Variants of a minibinder against a Planococcaceae serine hydrolase family protein

The target was a serine hydrolase family protein from Planococcaceae.

Target sequence: MKQVLFIHSAGPQGEQEGSSRLLQYLKQQLDAEYQVIAPKMPYPEDPHYLPWKHVLKKEIESLNDGAIVITHSLGGSVLFKFLSEQAPRKSFAKIIAVAAPYWEINSQWAVEEFLLEENFGSHIDPLPEVVLFHSAGDPIVPFSHSQKYSEKLSNATVRKLPGNDHLFPNGISGLVSEIRKTESRD

Starting binder sequence: SDEAKLRYYLGQYSILFFALRVQVRKYRRSGSEADLAAVERFREILRARLGDDADPVLAVFIRSVR

Co-folded model of the target and the binder:
């Protein structure tokens, strides 16, 4: 059983809302080979970093080594900030971040509790392989945010997707193959 | 209604509304010009998405922020 930890974005978590359709796509495509773990994030319509960090810390501690972490939007921001602050006791095979906002002072994305340190990537040790999926025309979180992540994360690859999707209710081309590629090296 | 439209747009643009909520709270605490500018940046992003619905929907949303 291979573990995938899925971290929701901000917003409601009902079956047809937010990250839930992307999560259902993953569950359909990955089937019985994988255990998909998608914790409910606290106060998802009014999220705060510390409650989300606490859930991440707890969920990561319960994983086996070699899990894949998949994040959607805000979930990616929280994961990278957490990892830059505290080394988990578990190793990850890969991190896949979908459309993650980059929170930076002196930008439109300067929400204090989510701000990343300038050198945050250098504090993530070990840094697993990172794959950043992002639509070229994402009207909610500009594609440049994934480019910024790739500049700070030395082991990151940007997967530029066509179109302007942010929620991906019908899935992401190449996501499942990216997950299964990890399996062939474990 | 403007409240029904808000619910629809919250489902579509949740991260932007989250960011706006945080900045509104921060501005209410600080009163600073920098925090007001941050509120206006997210309002402008949402205006581009909501079009003619923007002003009434954002007014409802901002009034609801506690």
């Amino acid at each position: 059983m291979k573990q995938v930890l899925f971290i929701h974005s901000a917003g409601p978590q009902g079956e047809q809302e937010g990250s839930s359709r992307l999560l259902q796509y993953l569950k359909q495509q990955l089937d019985a080979e994988y255990q998909v773990i998608a914790p409910k994030m606290p106060y998802p319509e009014d999220p705060h970093y510390l409650p989300w960090k606490h859930v991440l810390k707890k969920e990561i501690e319960s994983l086996n080594d070699g899990a894949i972490v998949i994040t959607h939007s805000l979930g990616g921001s929280v994961l990278f900030k957490f990892l830059s602050e505290q080394a988990p006791r578990k190793s990850f095979a890969k991190i896949i971040a979908v459309a993650a906002p980059y929170w930076e002072i002196n930008s439109q994305w300067a929400v204090e509790e989510f701000l990343l340190e300038e050198n945050f990537g250098s504090h993530i040790d070990p840094l697993p392989e990172v794959v950043l999926f992002h639509s070229a025309g994402d009207p909610i979180v500009p594609f440049s945010h994934s480019q910024k992540y790739s500049e700070k994360l030395s082991n990151a690859t940007v997967r530029k997707l066509p179109g302007n999707d942010h929620l991906f209710p019908n899935g992401i081309s190449g996501l499942v193959s990216e997950i299964r590629k990890t399996e062939s090296r474990d | 209604s403007d409240e029904a439209k808000l619910r629809y747009y919250l489902g579509q643009y949740s991260i932007l509304f989250f960011a706006l909520r945080v900045q509104v709270r921060k501005y209410r605490r600080s009163g600073s010009e920098a925090d007001l500018a941050a509120v206006e940046r997210f309002r402008e992003i949402l205006r581009a998405r909501l079009g003619d619905d923007a002003d009434p929907v954002l007014a409802v949303f901002i009034r609801s922020v506690r």

Every structure and binding outcome described here was predicted by computation, and none was measured.

The first step, Gln23Asn, left computed binding about level. In the binder's second helix, Gln23 had hydrogen-bonded to the backbone of target Ala110. The shorter asparagine found no stable partner, and binder Phe18 also lost touch with target Leu74. Neither contact seemed to count for much here, and the starting design remained the incumbent, the best so far.

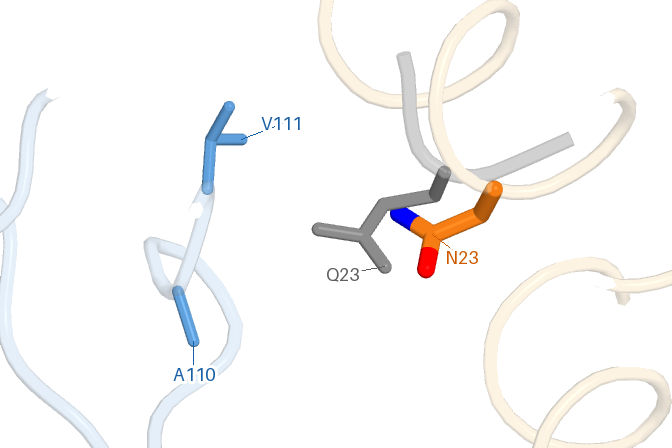
Gln23Asn near target Ala110 and Val111, with the old side chain in gray, the new one in orange and target residues in blue. Dashes in these pictures mark polar contacts in a single prediction; the text goes by what most predictions agree on, which may be fewer bonds.

Ile15Pro/Ala19Ser underperformed in silico and was dropped. In the second helix, Ile15 had rested against target Leu74 and Pro101, and Ala19 against target Trp103. The variant could not be placed reliably on the target, so its contacts were unknown. Proline may have disturbed the helix, or polar serine may have suited the tryptophan poorly, but the step did not separate these possibilities.

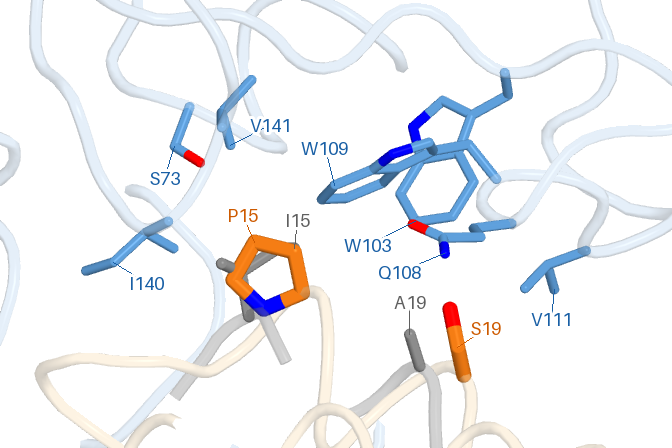
Ile15Pro/Ala19Ser, with target residues including Trp103, Trp109 and Ile140.

Ile15Leu/Leu16Val brought a predicted gain and became the incumbent. Leu15 kept target Pro101 and exchanged Leu74 for Trp103, Trp109 and Ile140, while the smaller Val16 retained target Ile140 but gave up Trp109. Binder Ser14 lost its hydrogen bond to the backbone of target Ala10, and binder Phe18 left target Leu74. Leucine branches farther from the backbone than isoleucine and may have fitted this hydrophobic patch better, though this step alone could credit neither replacement.

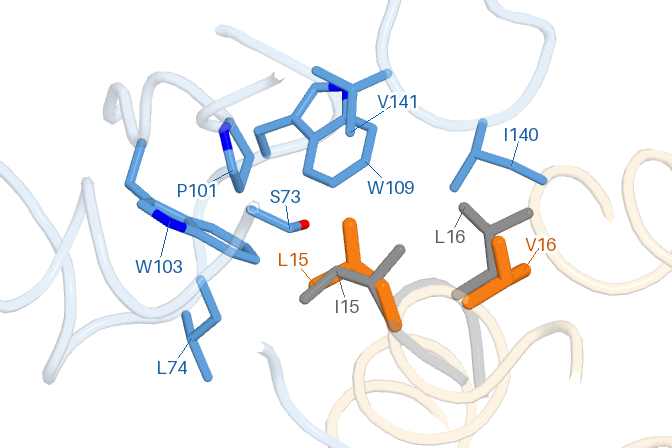
Ile15Leu/Leu16Val among target residues including Leu74, Pro101, Trp103, Trp109 and Ile140.

Glu44Ser made no appreciable difference to predicted binding, and the incumbent stayed. Neither glutamate nor serine at this third-helix position held a lasting contact with the target, which probably explained why removing the charge mattered so little.

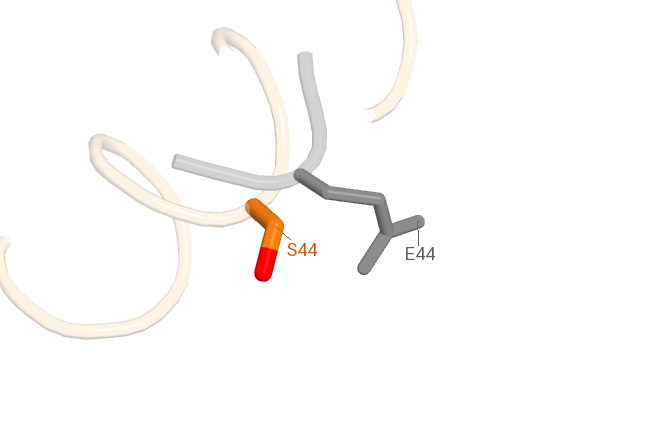
Glu44Ser, with no target residue near enough to be drawn.

With Gln23Lys, computed binding went up, and the replacement was carried forward. Gln23 had no stable target contact in the incumbent, whereas lysine hydrogen-bonded to the backbone of target Ala110. The bond from binder Ser14 to target Ala10 also returned. Lysine's long, flexible chain ends in a charged hydrogen-bond donor, which plausibly reached the target loop more easily.

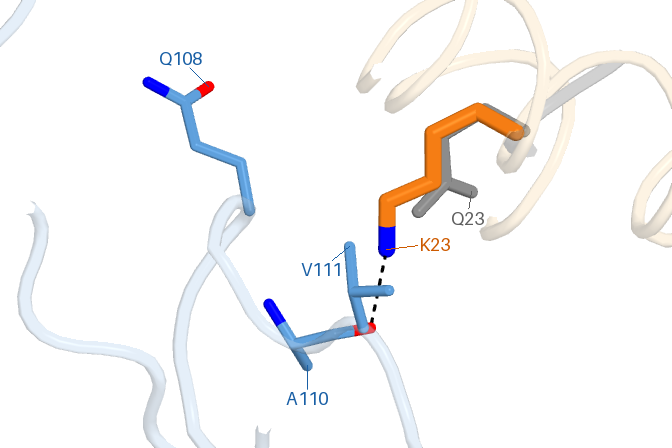
Gln23Lys beside target Gln108, Ala110 and Val111.

Leu10Ser/Arg25Ala performed much like the incumbent in silico and was not kept. In the first helix, Leu10 had only grazed target Pro12 and Glu45, and serine still brushed Pro12. In the second, alanine removed the salt bridge from Arg25 to target Asp46. Binder Ser14 also lost its bond to target Ala10. The salt bridge appeared dispensable, as those exposed to water often are, although the two replacements could have offset each other.

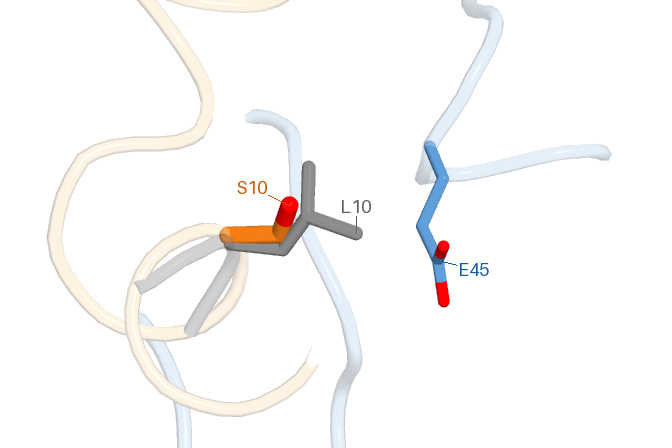
Leu10Ser beside target Glu45.

Ser14Val produced a large predicted loss and was discarded. At the start of the second helix, serine's hydrogen bond to the backbone of target Ala10 gave way to valine packing against Ala10 and Gly11. A new salt bridge between binder Arg21 and target Asp46 did not compensate. Either the missing hydrogen bond or a branched side chain crowding the target's backbone could have been responsible.

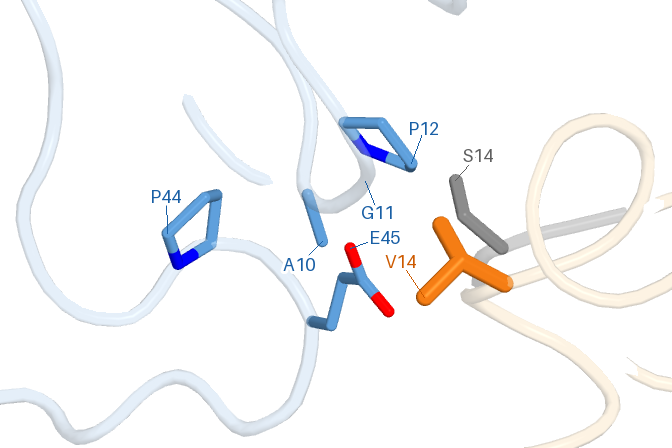
Ser14Val with target Ala10, Gly11, Pro12, Pro44 and Glu45.

Computed binding went down with Leu15Ile, so leucine stayed. Isoleucine kept target Pro101 and Trp103 and regained Leu74, but lost Trp109 and Ile140. This reversal isolated one half of the earlier double replacement: with Val16 alongside, leucine was preferred. Since the two isomers are equal in size and similarly hydrophobic, shape was the likely reason.

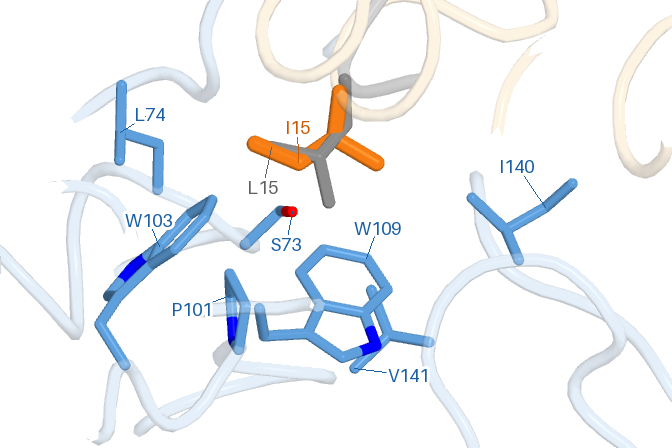
Leu15Ile among target residues including Leu74, Pro101, Trp103, Trp109 and Ile140.

Val16Tyr underperformed the incumbent by a wide margin in silico and was set aside. Like valine, tyrosine lay against target Ile140, and it even added a hydrogen bond to that residue's backbone. The contacts therefore did not explain the loss, though the much larger ring may have been hard to accommodate.

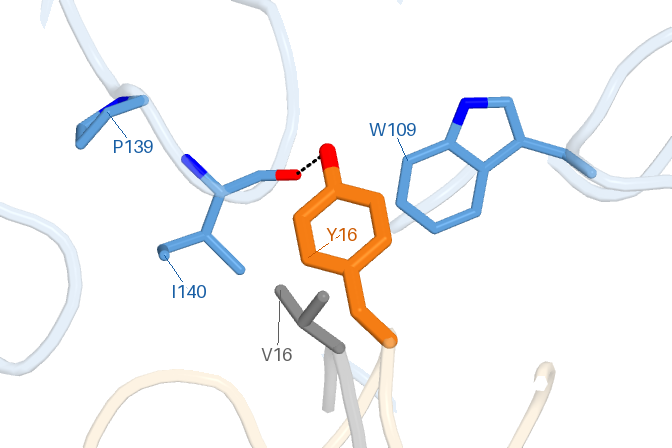
Val16Tyr near target Trp109, Pro139 and Ile140.

The next step, Arg21Asn, gave a predicted loss, and arginine was retained. From the second helix, Arg21 had hydrogen-bonded to the backbone of target Glu45 and leaned on Asp46. Asparagine held neither, and the links from binder Ser14 to target Ala10 and from binder Arg25 to target Asp46 disappeared too. A short, neutral side chain probably lacked the reach and charge suited to this acidic loop.

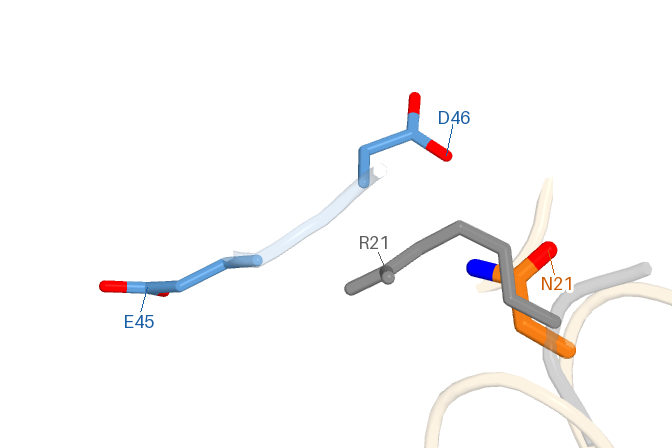
Arg21Asn beside target Glu45 and Asp46.

Leu15Tyr sent computed binding sharply down and was not adopted. Leucine had nestled among target Pro101, Trp103, Trp109 and Ile140, but the tyrosine variant yielded no trustworthy bound arrangement from which to read contacts. A long, rigid ring with a polar tip was presumably a poor match for the space leucine filled.

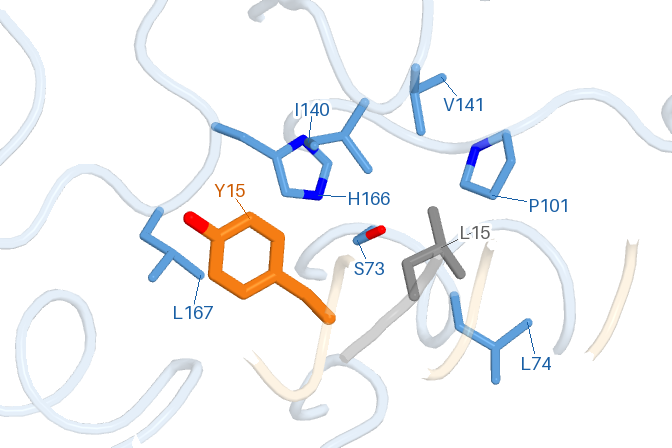
Leu15Tyr with target residues including Leu74, Pro101, Ile140 and His166.

For Lys23Asn, the predicted loss was large, so lysine stayed. The hydrogen bond to target Ala110 vanished, leaving asparagine only skimming target Gln108. Binder Ser14 lost its bond to target Ala10, while binder Arg21 gained a salt bridge to target Asp46. Asparagine again seemed too short to reach Ala110. Its harmlessness in the first step had been judged against glutamine in a different background, whereas here it displaced a residue that had already outperformed glutamine.

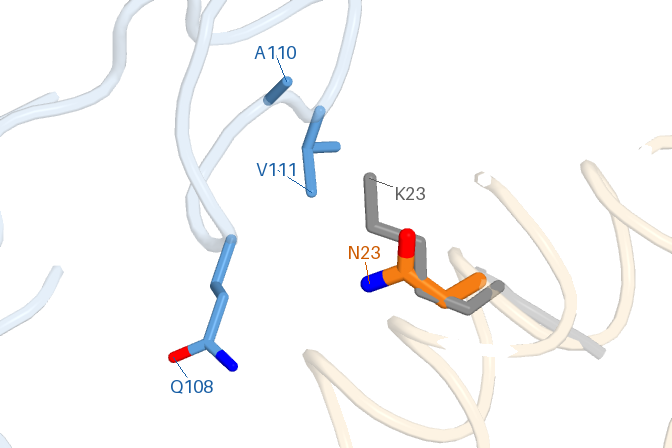
Lys23Asn beside target Gln108, Ala110 and Val111.

Ser14Gly produced a large predicted gain and became the incumbent. Glycine gave up the hydrogen bond to target Ala10 and only lightly touched Ala10 and Gly11. Elsewhere, binder Gln12 gained a hydrogen bond to the backbone of target Gln16, and binder Leu15 lost contact with target Ile140. With glycine ahead of serine and serine ahead of valine, room appeared to matter more than the serine bond. Having no side chain may have let the binder settle more comfortably against this loop.

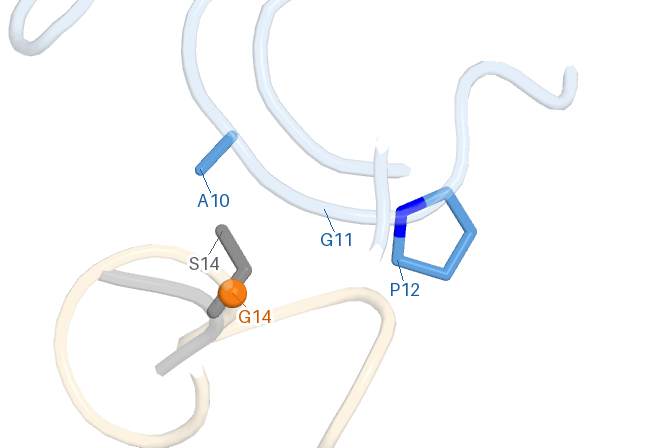
Ser14Gly next to target Ala10, Gly11 and Pro12.

Ile45Glu lowered computed binding and was dropped. In the third helix, Ile45 had grazed target Pro139 and Ile140, while glutamate grazed Gln108 and Pro139. Binder Arg7 gained contacts with target Pro12 and Glu17, and binder Leu15 regained target Ile140. However, binder Gln12 lost its hydrogen bond, and binder Arg41 and Phe42 lost their packing against target Gln108 and Trp109, respectively. A charge beside a largely nonpolar surface may have unsettled the third helix's fit.

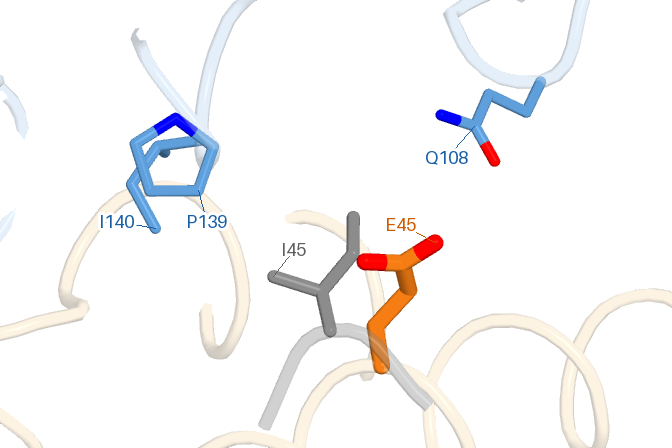
Ile45Glu near target Gln108, Pro139 and Ile140.

Tyr13Ile/Ala38Tyr was roughly neutral in silico, leaving the incumbent in place. In the loop before the second helix, isoleucine lay against target Ile140 as tyrosine had. In the third helix, Tyr38 packed against target Ser107 and Gln108, where alanine had merely brushed Gln108. Binder Arg21 gained a salt bridge to target Asp46 and binder Lys23 met target Gln108, while binder Arg49 lost its packing on target Pro139. The added contacts gave no net benefit, though opposing effects could have cancelled.

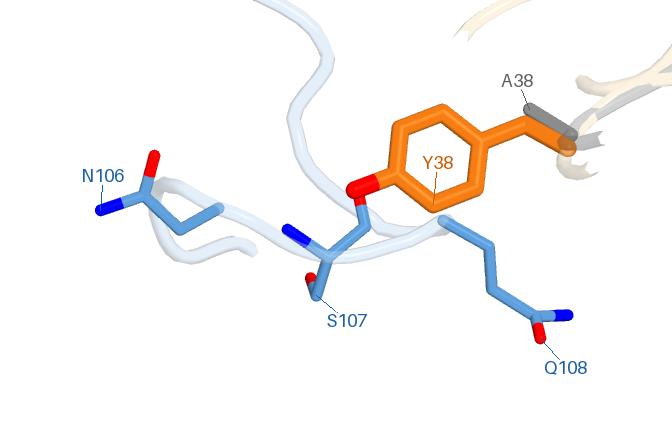
Ala38Tyr beside target Asn106, Ser107 and Gln108.

Computed binding held about steady with Ile45Met, which was not carried forward. Methionine packed against target Ile140, which isoleucine had only just reached, but the bond from binder Gln12 to target Gln16 was lost. Together with the glutamate result, this suggested that position 45 tolerated a change of nonpolar shape better than a negative charge.

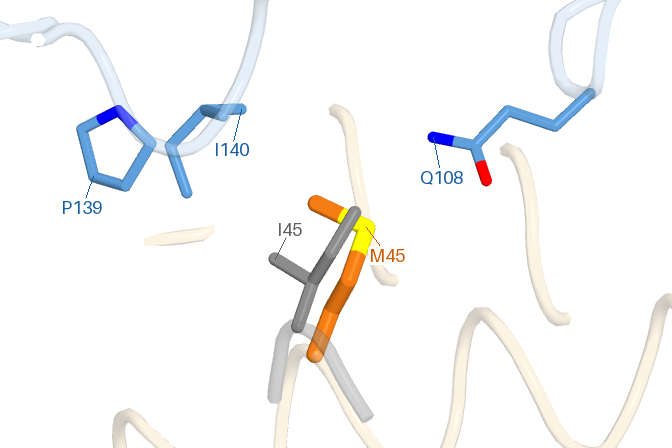
Ile45Met near target Gln108, Pro139 and Ile140.

A large predicted loss followed Arg21Val/Arg25Lys, and both arginines stayed. Valine lost the hold of Arg21 on target Glu45 and Asp46, and lysine, despite its positive charge, did not preserve the salt bridge from Arg25 to target Asp46. Binder Phe18 also came away from target Trp103. The earlier steps at these positions made the removal of Arg21 the likelier cause, but this pair could not establish that.

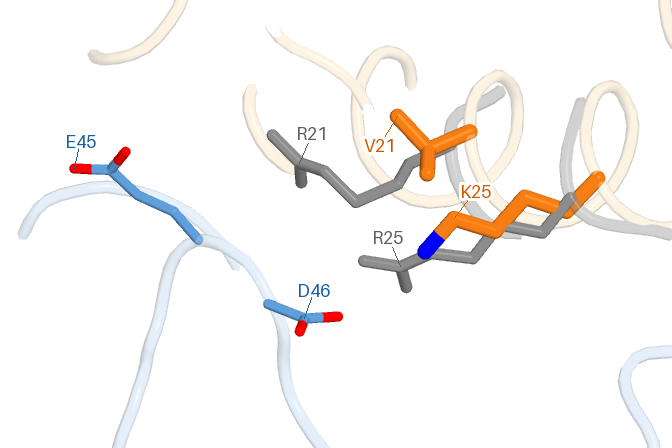
Arg21Val/Arg25Lys beside target Glu45 and Asp46.

Arg41Phe outperformed the incumbent in silico and was kept. In the third helix, arginine had hydrogen-bonded to target Gln108 and rested against it. Phenylalanine gave up the bond, kept the packing and also reached target Trp109. An aromatic ring next to binder Phe42 plausibly extended the hydrophobic cover over this tryptophan enough to outweigh the lost polar contact.

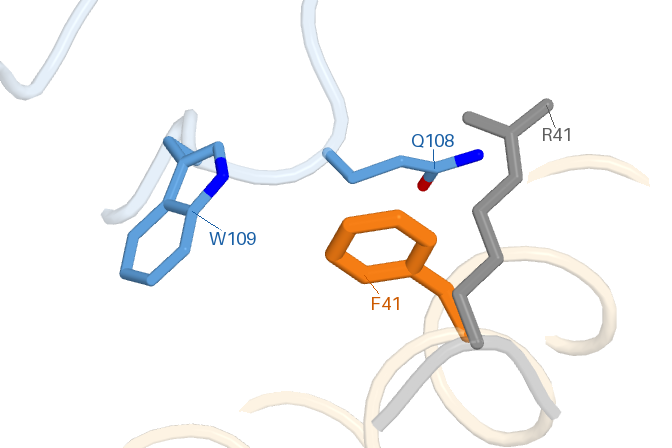
Arg41Phe beside target Gln108 and Trp109.

That variant was the best overall. It carried Ser14Gly/Ile15Leu/Leu16Val/Gln23Lys/Arg41Phe and showed a large predicted gain over the start, with a confidently modelled interface.

Final binder sequence: SDEAKLRYYLGQYGLVFFALRVKVRKYRRSGSEADLAAVEFFREILRARLGDDADPVLAVFIRSVR

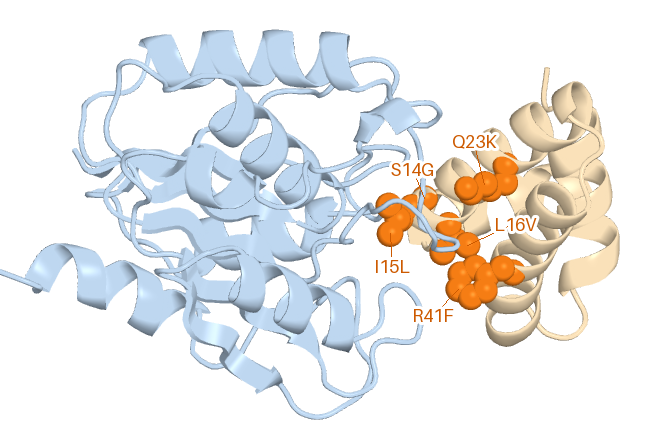
The whole final complex, with the target in pale blue, the binder in pale orange and side chains that differ from the start as orange spheres.

For this target, the predictions favored a well-fitted hydrophobic center on the binder's second helix. Leu15 lay against target Pro101, Trp103 and Trp109, Val16 against target Ile140, and glycine was preferred at position 14. Valine at 16 was never compared with leucine in isolation. Binder Phe18, on target Ala10, Pro47, Trp103 and Phe114, and binder Val22, on target Val111, completed this face but were never varied.

Around that center, the predictions favored long, positively charged side chains: Arg21 for target Glu45 and Asp46, and Lys23 for the backbone of target Ala110. Binder Arg25 seemed less important. On the third helix they favored aromatic Phe41, which joined Phe42 on target Gln108 and Trp109, and a nonpolar residue at 45. They disfavored added bulk at binder position 14, tyrosine at 15 or 16, shorter neutral side chains in place of Arg21 or Lys23, and glutamate at 45, as well as proline at 15 combined with serine at 19. Throughout, side-chain size, shape and reach appeared to be better guides to computed binding than simply adding contacts.